The target is a putative pterin-4-alpha-carbinolamine dehydratase from Paenibacillaceae.

Target sequence: MGSQSVRLEPAVIDERLSELEGWERTDGQWIERVFRLNSFPAAIQWVNTIAEQAEVMNHHPRIVIDYKRVTVQLTTHDANGLTERDLFAARQFNARFETFG

Starting nanobody, numbered sequentially along the chain: QVQLQESGGGLVQPGGSLRLSCAASGSIGRIFLMGWYRQTPGNQRELVATILGSTTIKYADSLKGRFTISRENAENTVYLQMNSLKPEDTAIYYCKYEVLRSPVYIEDYWGQGTQVTVSS

Backbone model:
Amino acid sequence: MGSQSVRLEPAVIDERLSELEGWERTDGQWIERVFRLNSFPAAIQWVNTIAEQAEVMNHHPRIVIDYKRVTVQLTTHDANGLTERDLFAARQFNARFETFG
Amino acid sequence: QVQLQESGGGLVQPGGSLRLSCAASGSIGRIFLMGWYRQTPGNQRELVATILGSTTIKYADSLKGRFTISRENAENTVYLQMNSLKPEDTAIYYCKYEVLRSPVYIEDYWGQGTQVTVSS
């Protein structure tokens, strides 16, 4: 796993987040984005799309569904913080969301 | 190393159908996404369809539901069923696989392309 599993420093995270639309760091160990959908069925479809990506990456977010809002939160548990895997996943979710619909 | 081989192209009359297939071989790894693109002379390759996993499918808006992407379960083969073909569909069709090479790196692989010609 090499450097992909190494906990990243907050300053590195903040710099990388400037390139990740919608993602914000929370409490130093998590990043999150709120995705707003036009309907509850669309929100559920978006959750399923996230799930398929997570399975391929073998890296799974916390997902909170609040009606039309889907909050996706990422961390690397065995690193007690954020790693390159979290940033990679966030980038993939953003890319897919751009074409969602 | 992954090698992609398209097949199923050819000459067909307007209104006809063709089924393209793309088989992957070599050190395939974990496939993130499979897709089809097409290109006419002087233009950029344009998206036709993609499939991620078994249920996440995207089509180019302009295709009006005439094309269907599918994959064999657990196979490294992707298909494009093209119905109600029009002269405008004439292009070289390329398959593309996105392969996860590390937990944080995806590598793109392209086939050599297969010609589809829709003409009387």

All structures and binding outcomes below were computed, and none was measured.

The first variant changed the nanobody's leucine 52 to arginine, threonine 55 to lysine and valine 104 to arginine, and was predicted to bind far worse than the start. In CDR2, Leu52 had rested against the target's Glu52, Gln53 and Arg96, while Thr55 hydrogen-bonded to that glutamate. In CDR3, Val104 had nestled among target Gln4, Glu84, Arg85 and Phe88. The variant could not be placed reliably, perhaps because long cations fit poorly beside the target's arginines. The start remained the working design.

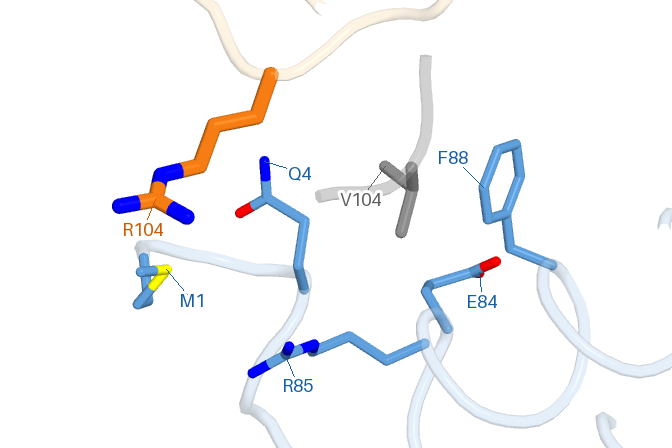
Valine 104 to arginine, overlaid on the earlier pose near Gln4, Glu84, Arg85 and Phe88, with the old side chain gray, the new one orange and target residues blue. In every panel, a dashed line is a polar contact in that particular model; some don't hold up in repeat predictions, and the text doesn't count them.

Mutating arginine 30 to lysine, serine 102 to threonine and valine 104 to threonine left predicted binding about the same. In CDR1, Lys30 kept the hydrogen bond to the backbone of target Val56 but lost the one to Glu55. Thr104, shaped much like valine, kept its neighbors and added a hydrogen bond to target Gln4, which position 102 still only grazed. The mutations were not kept.

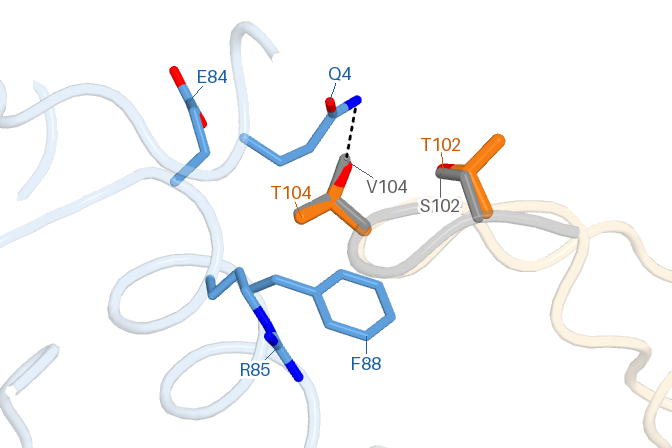
Valine 104 to threonine and serine 102 to threonine, with target Gln4, Glu84, Arg85 and Phe88.

Arginine 30 to glutamate, leucine 100 to asparagine and proline 103 to methionine were strongly disfavored by the calculation. The binder's Leu100 had lain against target Phe88, and Pro103 against Arg85. No dependable pose emerged. An acid cannot donate arginine's hydrogen bonds and asparagine is a poor partner for an aromatic ring, so either could have contributed.

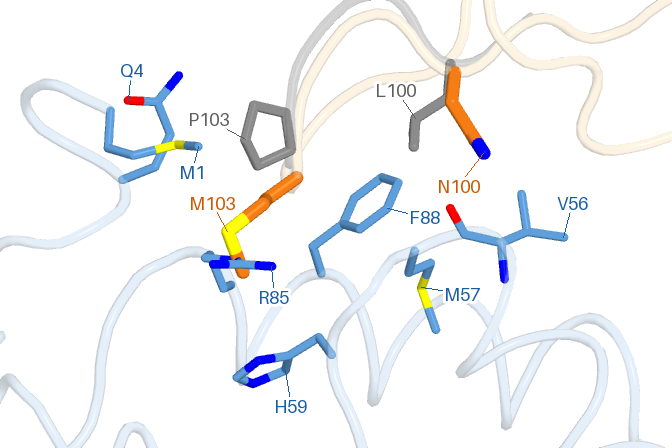
Proline 103 to methionine and leucine 100 to asparagine, overlaid on the earlier pose near target Gln4, Arg85 and Phe88.

With arginine 30 to serine, threonine 56 to arginine and lysine 58 to serine, the nanobody scored far below the working design. Its Thr56 had touched target Thr49 and hydrogen-bonded to Glu52, whereas Lys58 only brushed Thr99. The new pose was uncertain, but Ser30 may have been too short to reach the target backbone, and Arg56 too bulky.

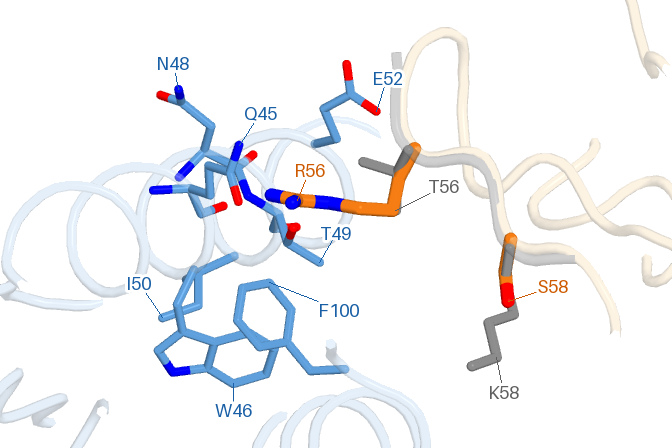
Threonine 56 to arginine and lysine 58 to serine, overlaid on the earlier pose near target Asn48, Thr49 and Glu52.

Next came threonine 55 to lysine, leucine 100 to phenylalanine and tyrosine 105 to phenylalanine, and predicted binding was much weaker. The binder's Leu100 and, marginally, Tyr105 had met target Phe88. Neither a ring near that phenylalanine nor a cation near target Glu52 yielded a credible complex, suggesting that complementary chemistry is not enough without fit.

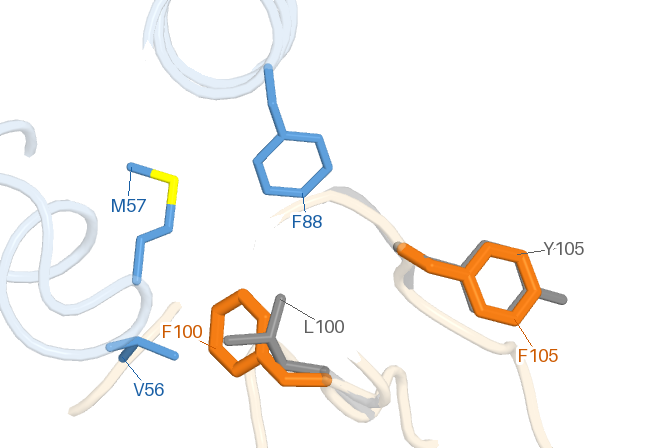
Leucine 100 to phenylalanine and tyrosine 105 to phenylalanine, overlaid on the earlier pose near target Val56, Met57 and Phe88.

A variant carrying arginine 30 to serine, proline 103 to tryptophan and valine 104 to methionine was predicted to bind worse. It shortened the CDR1 side chain that reached target Val56 and enlarged both CDR3 residues beside Arg85. Crowding is plausible, though the pose was too uncertain to show it.

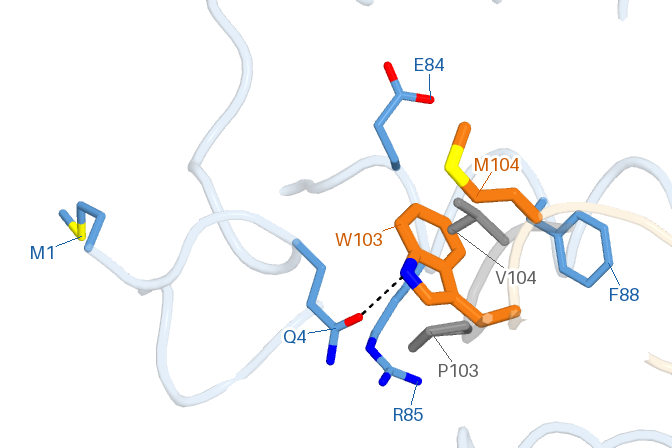
Valine 104 to methionine and proline 103 to tryptophan, with target Gln4, Glu84, Arg85 and Phe88.

Leucine 33 to asparagine, threonine 55 to serine and threonine 56 to arginine were predicted to destabilize the complex greatly. The binder's Leu33 had leaned on target Arg96, and both threonines had bonded to Glu52. No clear arrangement replaced these contacts. Arg56 again came with a large loss, though again alongside other mutations.

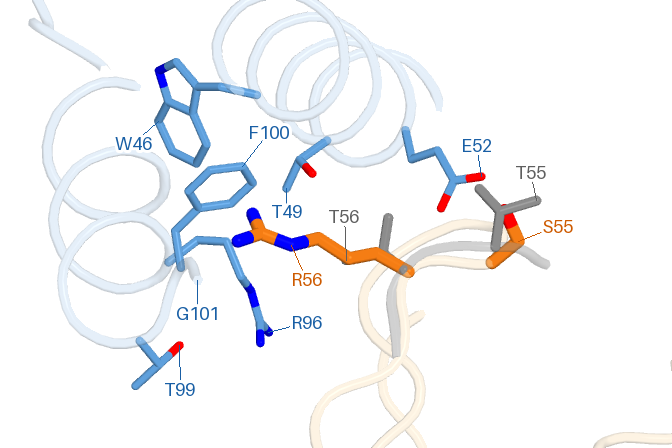
Threonine 56 to arginine and threonine 55 to serine, overlaid on the earlier pose near target Thr49, Glu52 and Arg96.

Changing isoleucine 31 to valine, proline 103 to arginine and tyrosine 105 to histidine gave far weaker predicted binding and no trustworthy pose. The binder's Ile31 and Tyr105 had hardly met the target, which casts suspicion on Arg103. It removed proline's loop rigidity and introduced a positive charge near target Arg85.

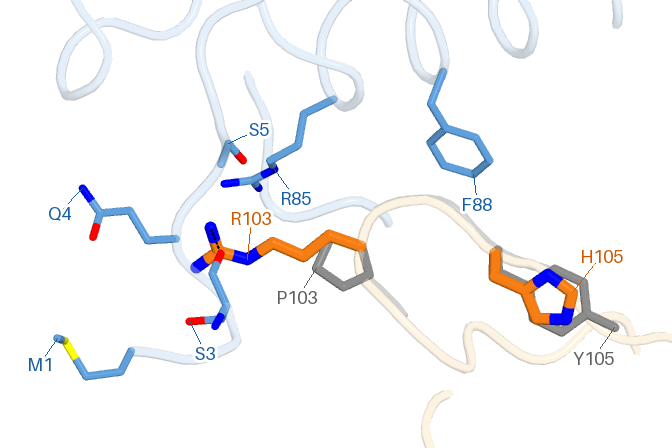
Proline 103 to arginine and tyrosine 105 to histidine, with target Gln4, Arg85 and Phe88.

Arginine 30 to histidine together with threonine 56 to leucine scored far below the working design. The binding geometry was unresolved. Histidine may lack the reach to target Val56, and leucine, longer than threonine and branched further out, may not fit against target Thr49 and Glu52.

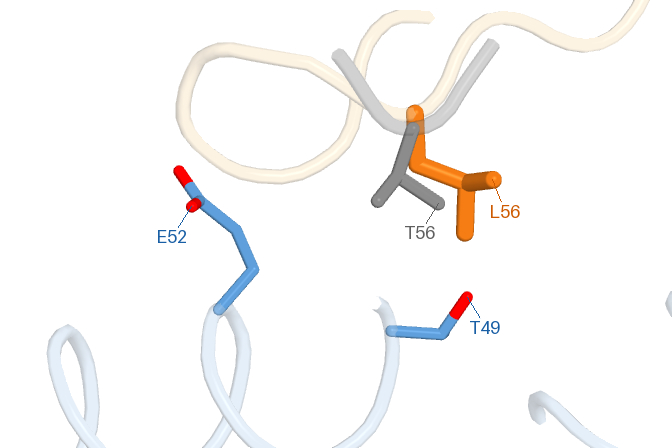
Threonine 56 to leucine, with target Thr49 and Glu52.

The calculation strongly disfavored arginine 30 to lysine paired with threonine 50 to arginine, and found no convincing pose. Lys30 had been tolerated earlier, so Arg50 is the likelier cause. The binder's Thr50 had no consistent target contact, leaving the loss unexplained by contacts alone.

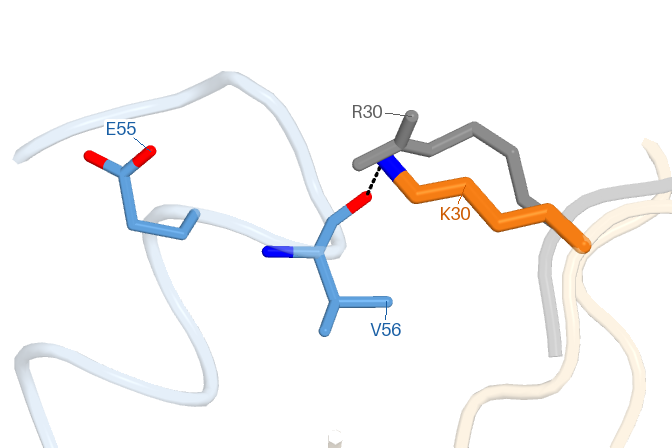
Arginine 30 to lysine, with target Glu55 and Val56.

Arginine 30 to lysine with valine 104 to threonine made essentially no difference to predicted binding. Lys30 again bonded to the backbone of target Val56. Thr104 lay against target Glu84, Arg85 and Phe88, this time without the Gln4 hydrogen bond, which therefore seems dispensable. The start was still the working design.

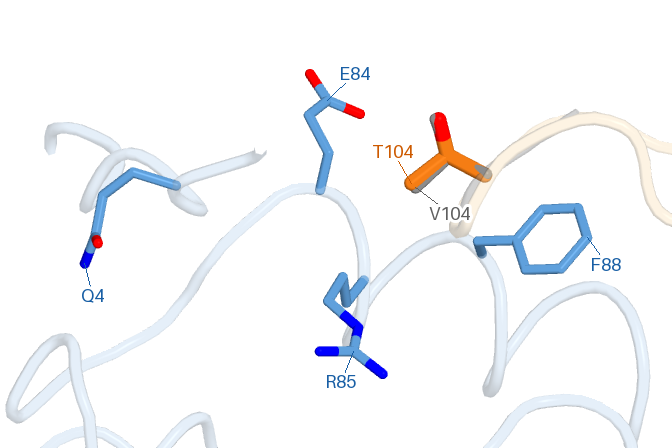
Valine 104 to threonine, with target Gln4, Glu84, Arg85 and Phe88.

Valine 99 to leucine and isoleucine 106 to leucine, both in CDR3, were predicted to bind better. Leu106 kept isoleucine's hydrophobic contact with target Phe88 but not with Gln92, and position 99 stayed off the interface. Elsewhere, the binder's Lys58 settled against target Thr99. These shifts do not clearly explain the gain. This became the working design.

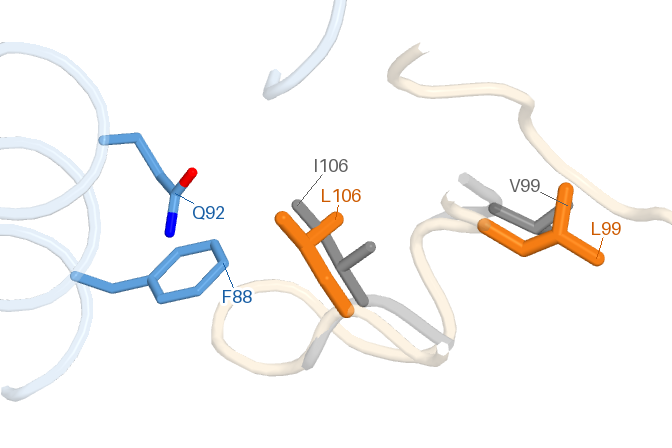
Isoleucine 106 to leucine and valine 99 to leucine, with target Phe88 and Gln92.

On that background, arginine 30 to phenylalanine, leucine 33 to proline and tyrosine 105 to phenylalanine made predicted binding much weaker, with no reliable placement. Phenylalanine cannot supply the hydrogen bond to target Val56. The binder's Leu33 was by now only skimming target Arg96, but proline could have distorted the backbone there.

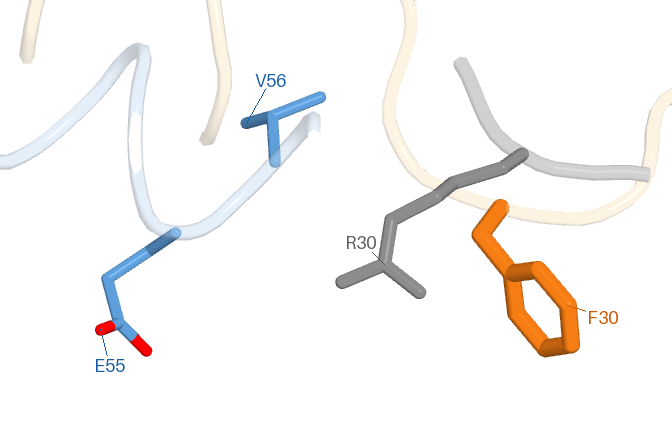
Arginine 30 to phenylalanine, overlaid on the earlier pose near target Glu55 and Val56.

Lysine 58 to arginine, serine 102 to arginine and proline 103 to lysine were predicted to destabilize the complex severely. The original residues had sat by target Thr99, Gln4 and Arg85, respectively. The pose was unresolved, but two extra cations near Arg85 could have been repelled.

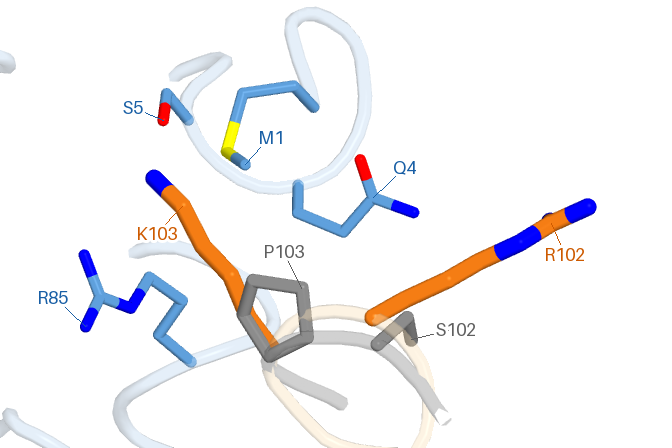
Proline 103 to lysine and serine 102 to arginine, overlaid on the earlier pose near target Gln4 and Arg85.

The combination of arginine 30 to lysine, threonine 55 to serine and threonine 56 to valine scored above the working design. Lys30 preserved the bond to target Val56, and Ser55 kept a side-chain hydrogen bond to Glu52. The binder's new Val56 gave up threonine's hydrogen bonds but fitted against target Thr49 and Glu52, suggesting that compact shape matters more here than polarity. Contacts with target Phe88, Gln92 and Thr99 thinned, so the source of the gain is unclear. All three mutations were carried forward.

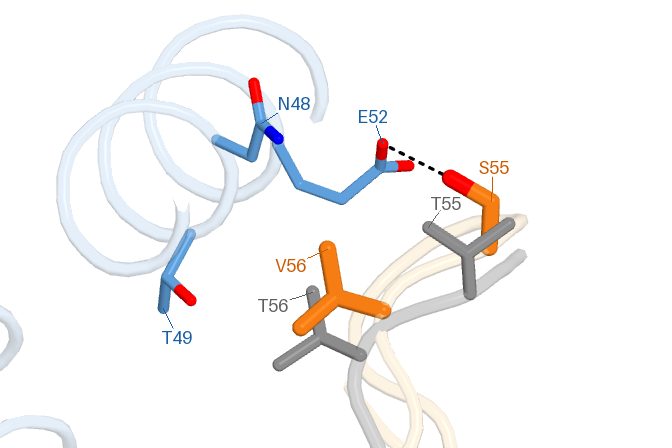
Threonine 56 to valine and threonine 55 to serine, with target Asn48, Thr49 and Glu52.

Phenylalanine 32 to valine, arginine 101 to methionine and aspartate 108 to asparagine were favored by the calculation and kept. In CDR1, Phe32 had covered target Gln53, Val56 and Met57, while Val32 touched only Val56. Positions 101 and 108 made no lasting target contact before or after. The binder's Glu98 gained a salt bridge to target Arg96, and Leu100 returned to Phe88, although Leu52 left Gln53. The smaller side chain may have let the nanobody reseat, but no variant isolated it.

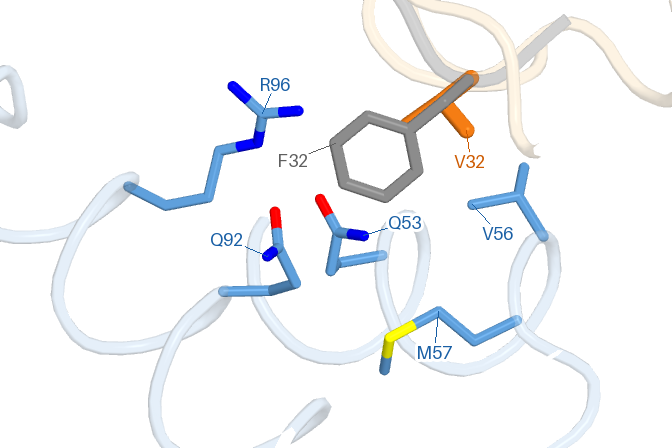
Phenylalanine 32 to valine, with target Gln53, Val56, Met57, Gln92 and Arg96.

That variant was the best overall, predicted to bind far better than the start and with a confidently modelled interface.

Final sequence: QVQLQESGGGLVQPGGSLRLSCAASGSIGKIVLMGWYRQTPGNQRELVATILGSSVIKYADSLKGRFTISRENAENTVYLQMNSLKPEDTAIYYCKYELLMSPVYLENYWGQGTQVTVSS

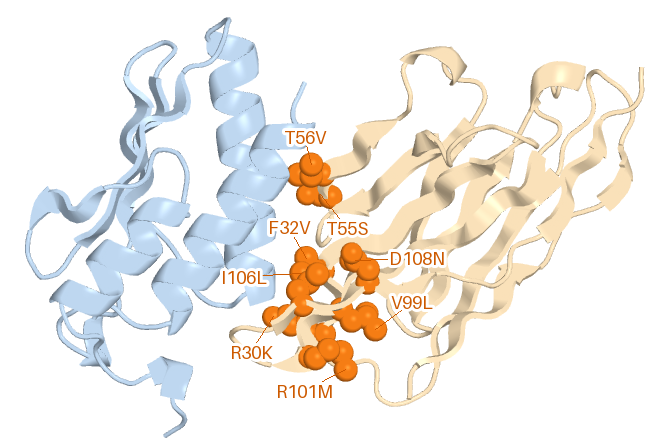
The final complex, with the target pale blue, the binder pale orange and side chains that differ from the start as orange spheres.

The predictions favor a binder that meets this mostly helical surface with modestly sized side chains. Target Glu52 takes hydrogen bonds from the binder's Ser54 and Ser55, flanked by Leu52 and a compact valine or threonine at 56. Target Val56 suits a long donor, lysine or arginine, at binder position 30, with valine sufficient at 32. Target Phe88 draws the aliphatic Leu100, Val104 and Leu106, with threonine tolerated at 104. The binder's Glu98 pairs with target Arg96, and its Lys58 bonds to the backbone of Thr99.

The predictions argue against new cations near target Arg85, replacing the binder's Pro103, long side chains at binder positions 50, 55 and 56, and short, acidic or aromatic residues at 30. These cautions are inferences, since every variant combined several mutations.